# Changes to an antibody Fv against Diorhovirus thioredoxin

The target was thioredoxin from Diorhovirus: MTVALIRTKGCQGCNIMVDILMQVVKAYAGSSGISFLIFDKTDVPNVILQYLGIKDFPTLVITSFERIVFDEEVVNCTLPKCKGDYFTILEGTQRYVDVTAAIEKYR

The starting Fv, numbered sequentially along its heavy (H:) and light (L:) chains, with target residues left unprefixed, was: VH: QVQLQESGGDLVKPGGSLRLSCAASGFTVSDFTMNWVRQAPGKGLEWLSSIRPGGGTTNYADSVKGRFTISRDNAKNSLYLQMNSLRAEDTAVYYCARWTGEIVGGTGEAYWGQGTLVTVSS VL: QSALTQPPSASGSPGQSVTISCTGTSSDIGLYNSVSWYQQHPGKAPKLMIYEVSYRASGVPDRFSGSKSGNTASLTVSGLQAEDEADYFCSSEDEDYNWVFGGGTKLTVL

Predicted complex (target, then binder):
Amino acid sequence: MTVALIRTKGCQGCNIMVDILMQVVKAYAGSSGISFLIFDKTDVPNVILQYLGIKDFPTLVITSFERIVFDEEVVNCTLPKCKGDYFTILEGTQRYVDVTAAIEKYR
Amino acid sequence: QVQLQESGGDLVKPGGSLRLSCAASGFTVSDFTMNWVRQAPGKGLEWLSSIRPGGGTTNYADSVKGRFTISRDNAKNSLYLQMNSLRAEDTAVYYCARWTGEIVGGTGEAYWGQGTLVTVSS
Amino acid sequence: QSALTQPPSASGSPGQSVTISCTGTSSDIGLYNSVSWYQQHPGKAPKLMIYEVSYRASGVPDRFSGSKSGNTASLTVSGLQAEDEADYFCSSEDEDYNWVFGGGTKLTVL
């Protein structure tokens, strides 16, 4: 399972979301099989942003994949596991409890 | 374990060319932003270039723009720096680094190689 | 692109605290919370101490702390020990997605 925060420059909501993500990481410190990542929007290929429908930042991406799908193979994949059924997209600043609830949905 | 190992540092004459390699293990290089940083003897750190995940958008410091090219080979899980039109001021230890992306156990991590020495001298 | 400004040296006695400043602009430190601090001993690669302004990297003791106010980031080393004697570099991403380093501060433990 992967939890990735995508942020952009000049974004105060993004700074808040980094702090919330750090609290979430601490809460799951004993858990295996969860990767937590922070990326700038420029670290994500435009074709991936378009495929996932990501327009606003911050955005939290939660997926059952063991590794985050910044791989162009995701865009070219025709299998159901590459469709939105494997992704939860949370746009905007989220509350801590909403992030943990979304993570628990995948466990 | 995540490991980075630079190679290809050598003595070259001004105006010459050199290609540096960085072999990665423990992660997939195309999943992370990868960087080249150099340190001249007795001097500070200078960021040179980055390559982003996926489509591989690149950025360059003004000091090397047009002379240096960052690239990666996903099949070999390796990062490269092609250096052309080398100058005496390019003499430095060159590091490859991953310092963004994965956070494990509530801590950030940065990975640097051991460095490879490039000497540009007549 | 511009470099971040650090004092060239800092010093303190064992057990005391030292703060190292890192001054940039509204286009780097003031724009992002991407400030990192690296410790470097002679002949070694840099070691990450602080990332995202104030978060300690893995295995870094609590006596290292980071903060920022406006365009200036600060690294505070409390309870100074002999092994803390090293060069310290700050870094930040700027608005053009370039990384910039400070010139480094040589910390001496007296």

All structures and effects on binding were computed, not measured, and reflect how a structure prediction model judged each interface.

## Round 1: H:R52Q/H:P53Y/H:G106I/L:Y97W

H:R52Q/H:P53Y/H:G106I/L:Y97W came out far behind the starting sequence in the prediction. In CDR-H2, H:R52 had formed a salt bridge with D43 and a hydrogen bond to T42, and H:P53 had rested against D43. L:Y97 in CDR-L3 had lain against K9 and T42, while H:G106 only grazed the target. The variant could not be placed reliably. Losing the charge opposite D43 was one plausible cost.

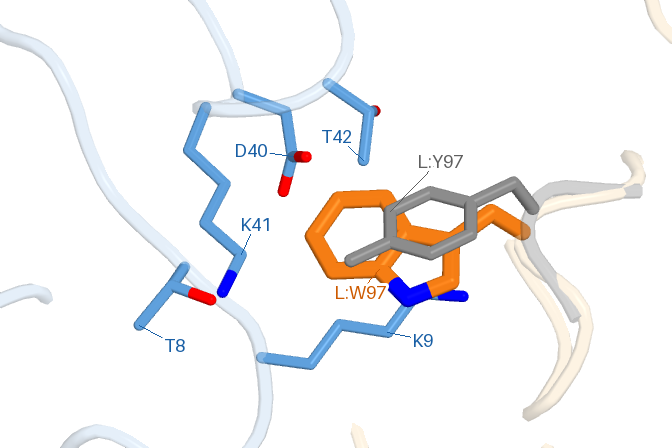
L:Y97W overlaid on the earlier pose near K9, D40 and T42, with the old side chain gray, the new one orange and target residues blue. Throughout, dashed lines are the polar contacts of just the one model drawn; the text counts only contacts that most of the models share.

## Round 2: H:G101Y/L:N33D

H:G101Y/L:N33D was predicted to impair binding. H:G101 in CDR-H3 had shared a backbone hydrogen bond with the strand residue I38, and L:N33 in CDR-L1 had just reached N15. No dependable binding mode emerged, so the contacts could not explain the setback.

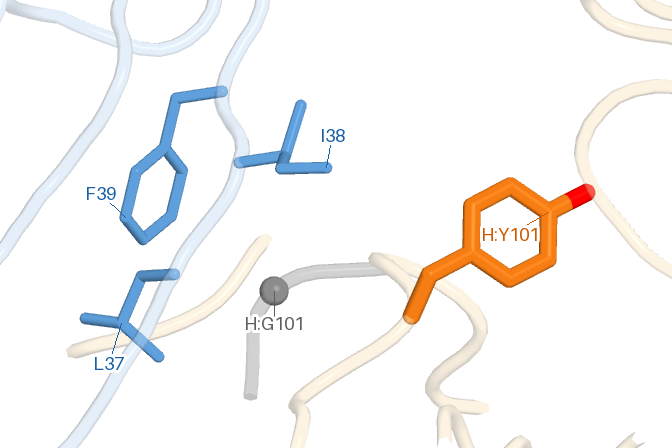
H:G101Y overlaid on the earlier pose beside L37, I38 and F39.

## Round 3: L:Y32E/L:Y55R

The predicted effect of L:Y32E/L:Y55R was strongly negative. L:Y32 had covered T8 and K9, hydrogen bonding to the K9 backbone and to D40. L:Y55 in CDR-L2 had hydrogen bonded to D19 and leaned on M22. The new arrangement was uncertain, but flexible, charged side chains may have been poor substitutes for rings that supplied both packing and polar contacts.

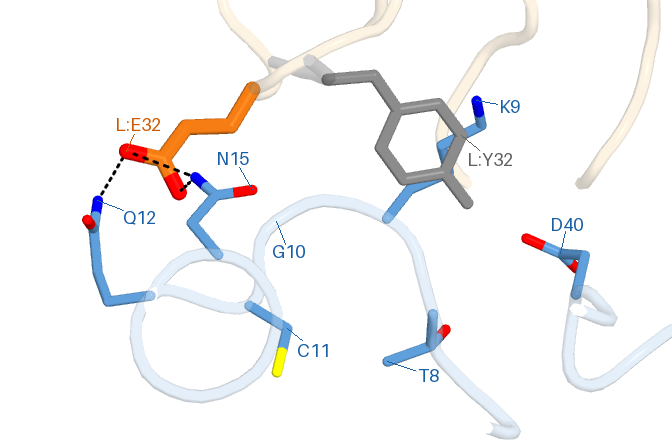
L:Y32E with T8, K9, G10 and D40.

## Round 4: L:L31I/L:N33P

L:L31I/L:N33P was predicted to be harmless but brought no gain, and it was not kept. These CDR-L1 positions had been marginal contacts; now L:I31 sat against G10 and L:P33 against N15. L:Y32 gained packing and a hydrogen bond with R7, while H:T28 lost its hydrogen bond to R67. The gains and the loss may have offset each other.

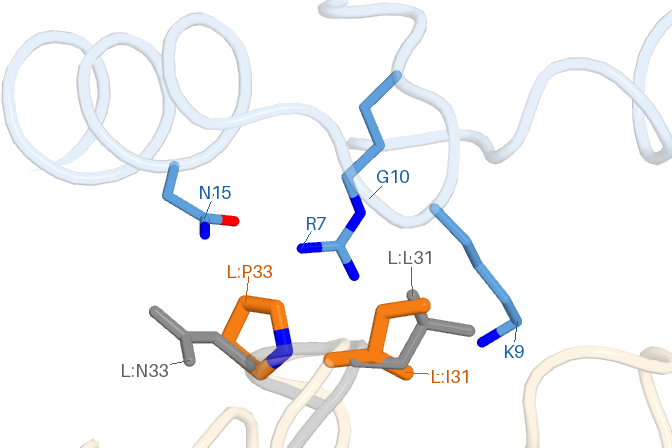
L:L31I/L:N33P with R7, K9, G10 and N15.

## Round 5: H:T28Q/L:Y51I

H:T28Q/L:Y51I came out level in the prediction, leaving the parent sequence as it was. In CDR-H1, H:Q28 lay against R67 where threonine had hydrogen bonded to it. The framework change L:Y51I gave up contact with M22, and H:R52 lost its hydrogen bond to T42. These interactions therefore appeared dispensable.

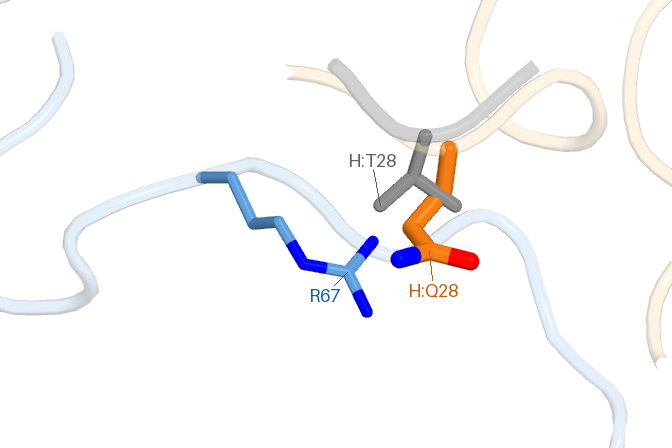
H:T28Q beside R67.

## Round 6: L:Y55H/L:Y97E

L:Y55H/L:Y97E was predicted to be very harmful. It replaced the tyrosine facing D19 and M22 and the one facing K9 and T42, and no trustworthy complex resulted. Histidine may have fallen short of D19, and glutamate may have been repelled by nearby D40, but the two effects could not be separated.

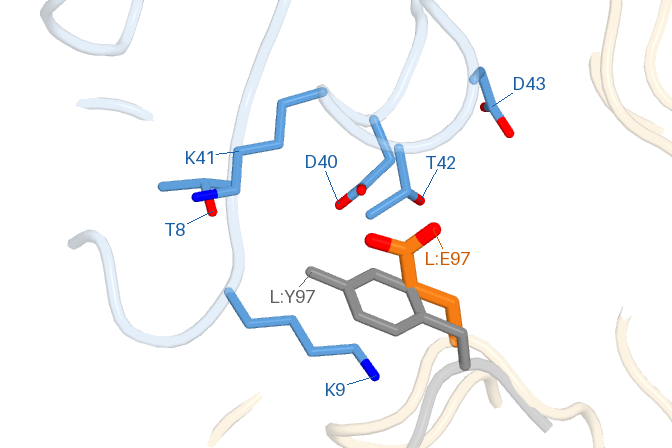
L:Y97E overlaid on the earlier pose near K9, D40, T42 and D43.

## Round 7: H:G101Y/L:Y32D

H:G101Y/L:Y32D came out far ahead in the prediction and became the parent sequence. L:D32 exchanged the tyrosine's contacts with T8, K9 and D40 for a salt bridge to K9 and a hydrogen bond to the G10 backbone. Its neighbours L:L31 and L:N33 settled against G10 and N15. H:Y101 only brushed I38, losing the backbone bond that glycine had made.

The contacts pointed to the aspartate, a short acid well suited to a loop offering a lysine and accessible backbone. That H:G101Y had fallen behind with another partner in round 2 supported this reading, although neither change was tested alone.

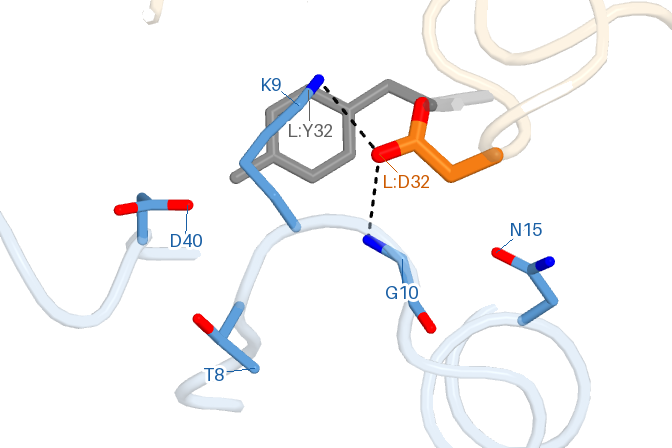
L:Y32D with T8, K9, G10, N15 and D40.

## Round 8: L:D32T/L:Y97G

For L:D32T/L:Y97G, the predicted effect was negative. Threonine lost the K9 salt bridge and the bond to G10. Glycine gave up everything L:Y97 had provided in the new parent sequence: packing against K9, D40 and T42, and a hydrogen bond to D40. New bonds from H:R52 and L:L31 to the target backbone apparently did not make up for uncovering K9.

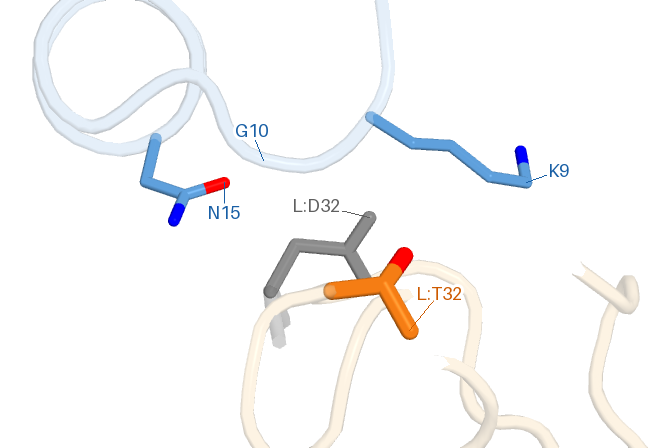
L:D32T near K9, G10 and N15.

## Round 9: H:P53N/H:Y101F/H:I103M/L:Y55K

H:P53N/H:Y101F/H:I103M/L:Y55K was predicted to impair binding severely. H:I103 in CDR-H3 had nestled among M22, V25, F36 and I38, its backbone paired with that of F36. H:P53 had met D43, and H:Y101 had made little contact. With the variant's placement unresolved, the cause stayed open. Methionine may have fitted the hydrophobic patch less well than branched isoleucine, and once again L:Y55 had been taken away from D19 and M22.

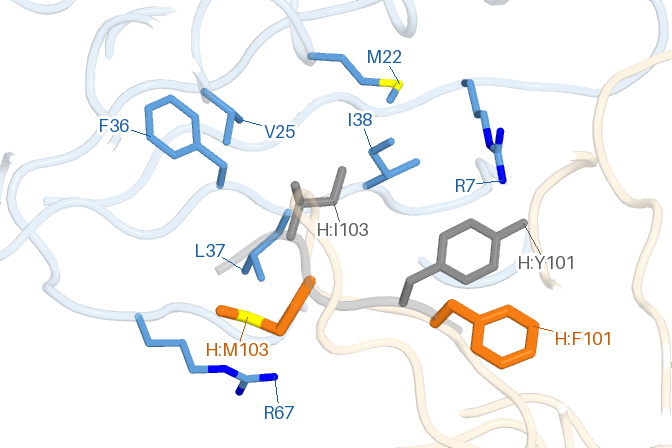
H:I103M/H:Y101F with M22, V25, F36, L37 and I38.

## Round 10: H:T33S/H:P53R

H:T33S/H:P53R was predicted to improve binding and was carried forward. H:S33 in CDR-H1 only skimmed D43, as threonine had in the parent sequence. H:R53 kept proline's contact with D43 and extended to F39. Arginine seemed the likelier contributor, since its long side chain could lie against an aromatic ring while bringing positive charge to an acidic surface.

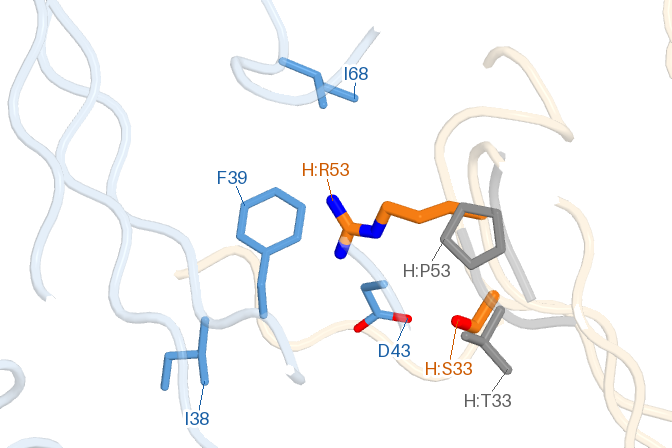
H:P53R/H:T33S with I38, F39, D43 and I68.

## Round 11: H:G106S/L:E52D

H:G106S/L:E52D fell behind in the prediction. L:E52 in CDR-L2 had formed a salt bridge with R7, whereas aspartate hardly reached R7 or V18. The charge was unchanged, suggesting that glutamate's extra methylene mattered. In CDR-H3, H:G106S lost only a glancing contact with V25, though a cost in backbone flexibility was also possible.

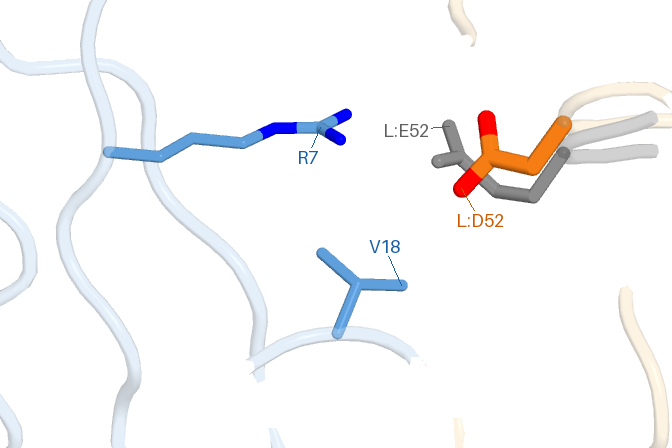
L:E52D beside R7 and V18.

## Round 12: L:D32Y/L:D94P

L:D32Y/L:D94P had a strongly negative predicted effect. Restoring the original tyrosine removed the acid paired with K9. L:D94 had scarcely touched that lysine, but proline could have distorted CDR-L3. Both explanations remained tentative because the variant had no well-defined position on the target.

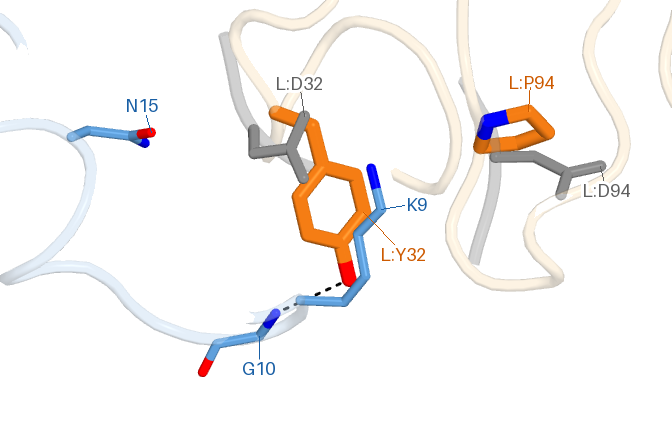
L:D32Y/L:D94P near K9, G10 and N15.

## Round 13: L:D32Y/L:Y97K

The prediction put L:D32Y/L:Y97K far behind the parent sequence. The acid facing K9 was again removed, this time along with the ring that had covered K9, D40 and T42. No reliable pose was found. Taking a negative charge away from K9 while placing a positive one beside it was probably unfavourable.

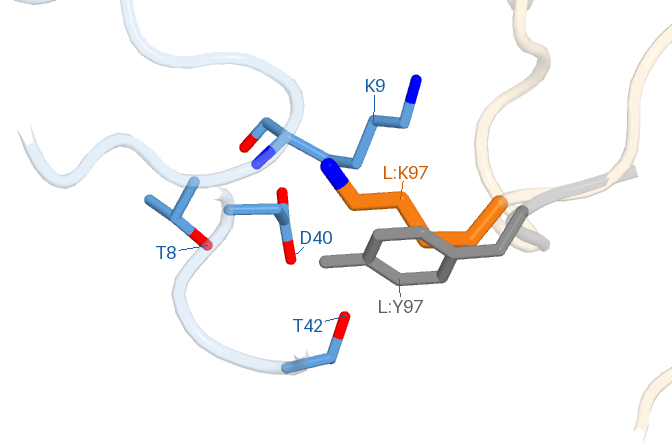
L:Y97K overlaid on the earlier pose near T8, K9, D40 and T42.

## Round 14: H:R53V/L:Y97T

H:R53V/L:Y97T was predicted to do considerable harm. Valine still met F39 and D43, though without arginine's charge. L:T97 retained only T42, losing the contacts with K9 and D40, and the L:E93 backbone lost its hydrogen bond to K9. Most of the visible damage thus lay around the missing tyrosine, although the lost charge could also have counted.

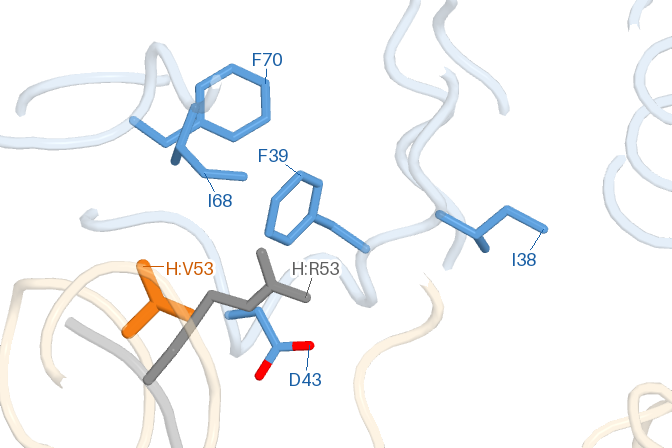
H:R53V with I38, F39, D43, I68 and F70.

## Round 15: H:G54A/H:E109M/L:N33D/L:S54K

The predicted effect of H:G54A/H:E109M/L:N33D/L:S54K was positive, and all four changes entered the parent sequence. Two previously idle positions joined the interface: H:A54 tucked against D43, V44 and P45, and L:K54 formed a salt bridge with D19. L:D33 stayed against N15 and added a hydrogen bond to it through its own backbone. H:M109, like the glutamate before it, made no lasting contact.

Meanwhile H:Y101 regained the backbone pairing with I38, lay against F39 and D43, and hydrogen bonded to D43. The added methyl group, the new charge pair and the better-seated tyrosine could each have helped, but none was isolated.

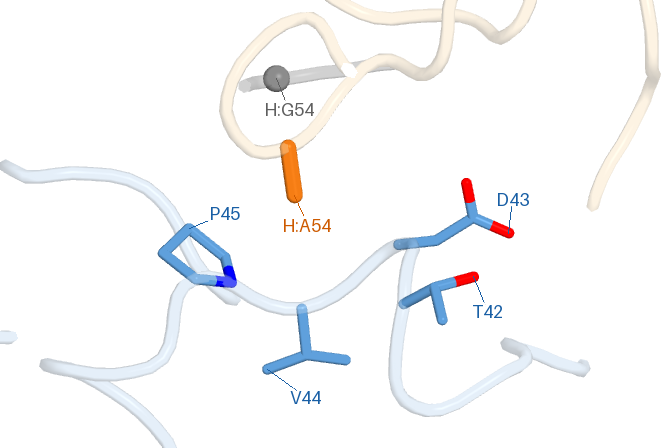
H:G54A with T42, D43, V44 and P45.

## Round 16: H:R52N/H:R53W

H:R52N/H:R53W was predicted to impair binding greatly. H:N52 offered D43 a neutral hydrogen bond in place of a salt bridge. H:W53 stayed on F39 but lost arginine's packing against D43 and its bond to that residue's backbone. A backbone bond to K9 also shifted from L:E93 to L:D94. The simplest inference was that the surface around D43 favoured positive charge over aromatic bulk in CDR-H2.

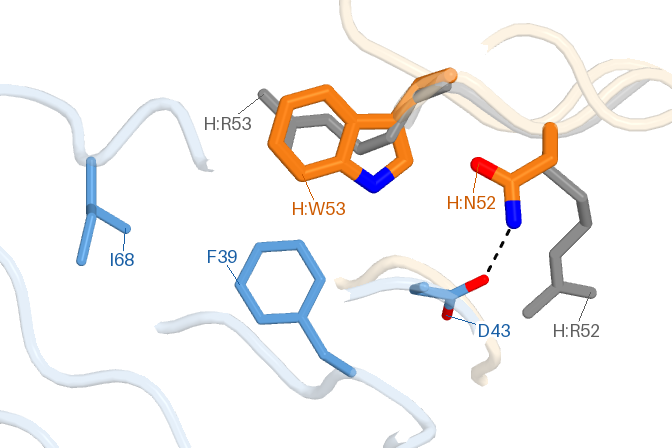
H:R53W/H:R52N near F39, D43 and I68, with the old binder overlaid on the new pose.

## Round 17: H:V29I/L:E95S

H:V29I/L:E95S was neutral in the prediction and was not adopted. Neither position, in CDR-H1 and CDR-L3 respectively, engaged the target consistently before or after the change, which fitted the lack of effect.

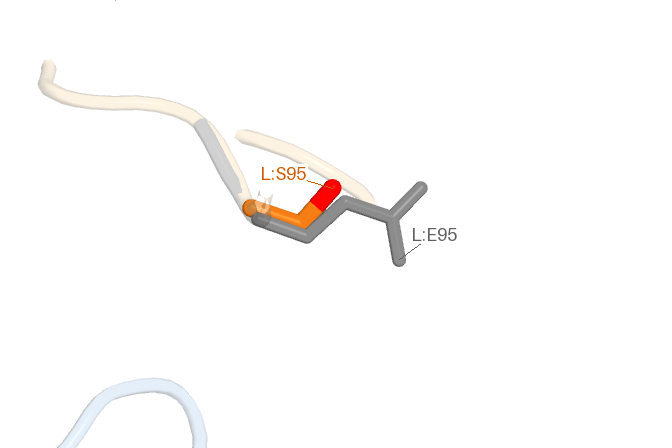
L:E95S, with no target residue close enough to draw.

## The final sequence and what the target favoured

The best design was the parent sequence from round 15, carrying H:T33S/H:P53R/H:G54A/H:G101Y/H:E109M/L:Y32D/L:N33D/L:S54K. It came out far ahead of the start in the prediction, with a confidently modelled interface.

Its sequence was: VH: QVQLQESGGDLVKPGGSLRLSCAASGFTVSDFSMNWVRQAPGKGLEWLSSIRRAGGTTNYADSVKGRFTISRDNAKNSLYLQMNSLRAEDTAVYYCARWTYEIVGGTGMAYWGQGTLVTVSS VL: QSALTQPPSASGSPGQSVTISCTGTSSDIGLDDSVSWYQQHPGKAPKLMIYEVKYRASGVPDRFSGSKSGNTASLTVSGLQAEDEADYFCSSEDEDYNWVFGGGTKLTVL

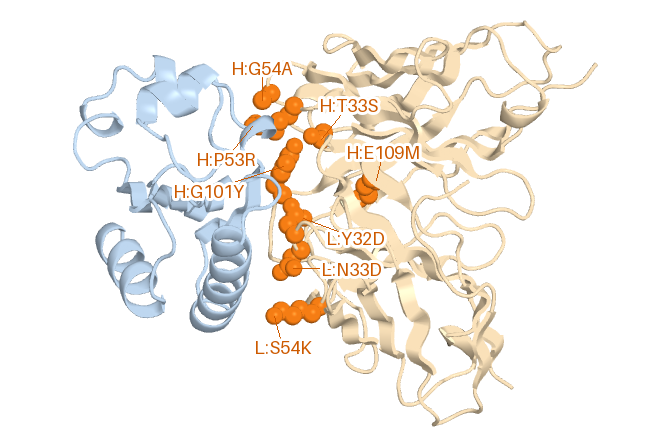
The final complex, with the target pale blue, the binder pale orange and side chains that differ from the start as orange spheres.

The predictions favoured a binder that matched the target's charges patch by patch. On the basic side, that meant a short acid at L:32 and a glutamate at L:93 for K9, and glutamate's full reach at L:52 for R7. On the acidic side, it meant arginines at H:52 and H:53 for D43, and lysine at L:54 for D19.

For packing, the favoured design placed a branched hydrophobic residue, H:I103, among L21, M22, V25, F36 and I38, with the CDR-H3 backbone bonded to F36 and I38. A small alanine at H:54 fitted beside V44 and P45. Tyrosines at H:101, L:55 and L:97 each combined ring packing with a hydrogen bond to a target aspartate.

The predictions went against every variant that replaced L:Y55, L:Y97, H:R52 or H:I103, shortened L:E52, or removed L:D32 or H:R53 once installed. They tolerated the changes tried at H:28, H:29, L:31, L:51 and L:95. Because changes always came in groups, these preferences were inferences, and context mattered: H:G101Y and L:N33D fell behind together in the starting sequence, yet both belonged to the final design.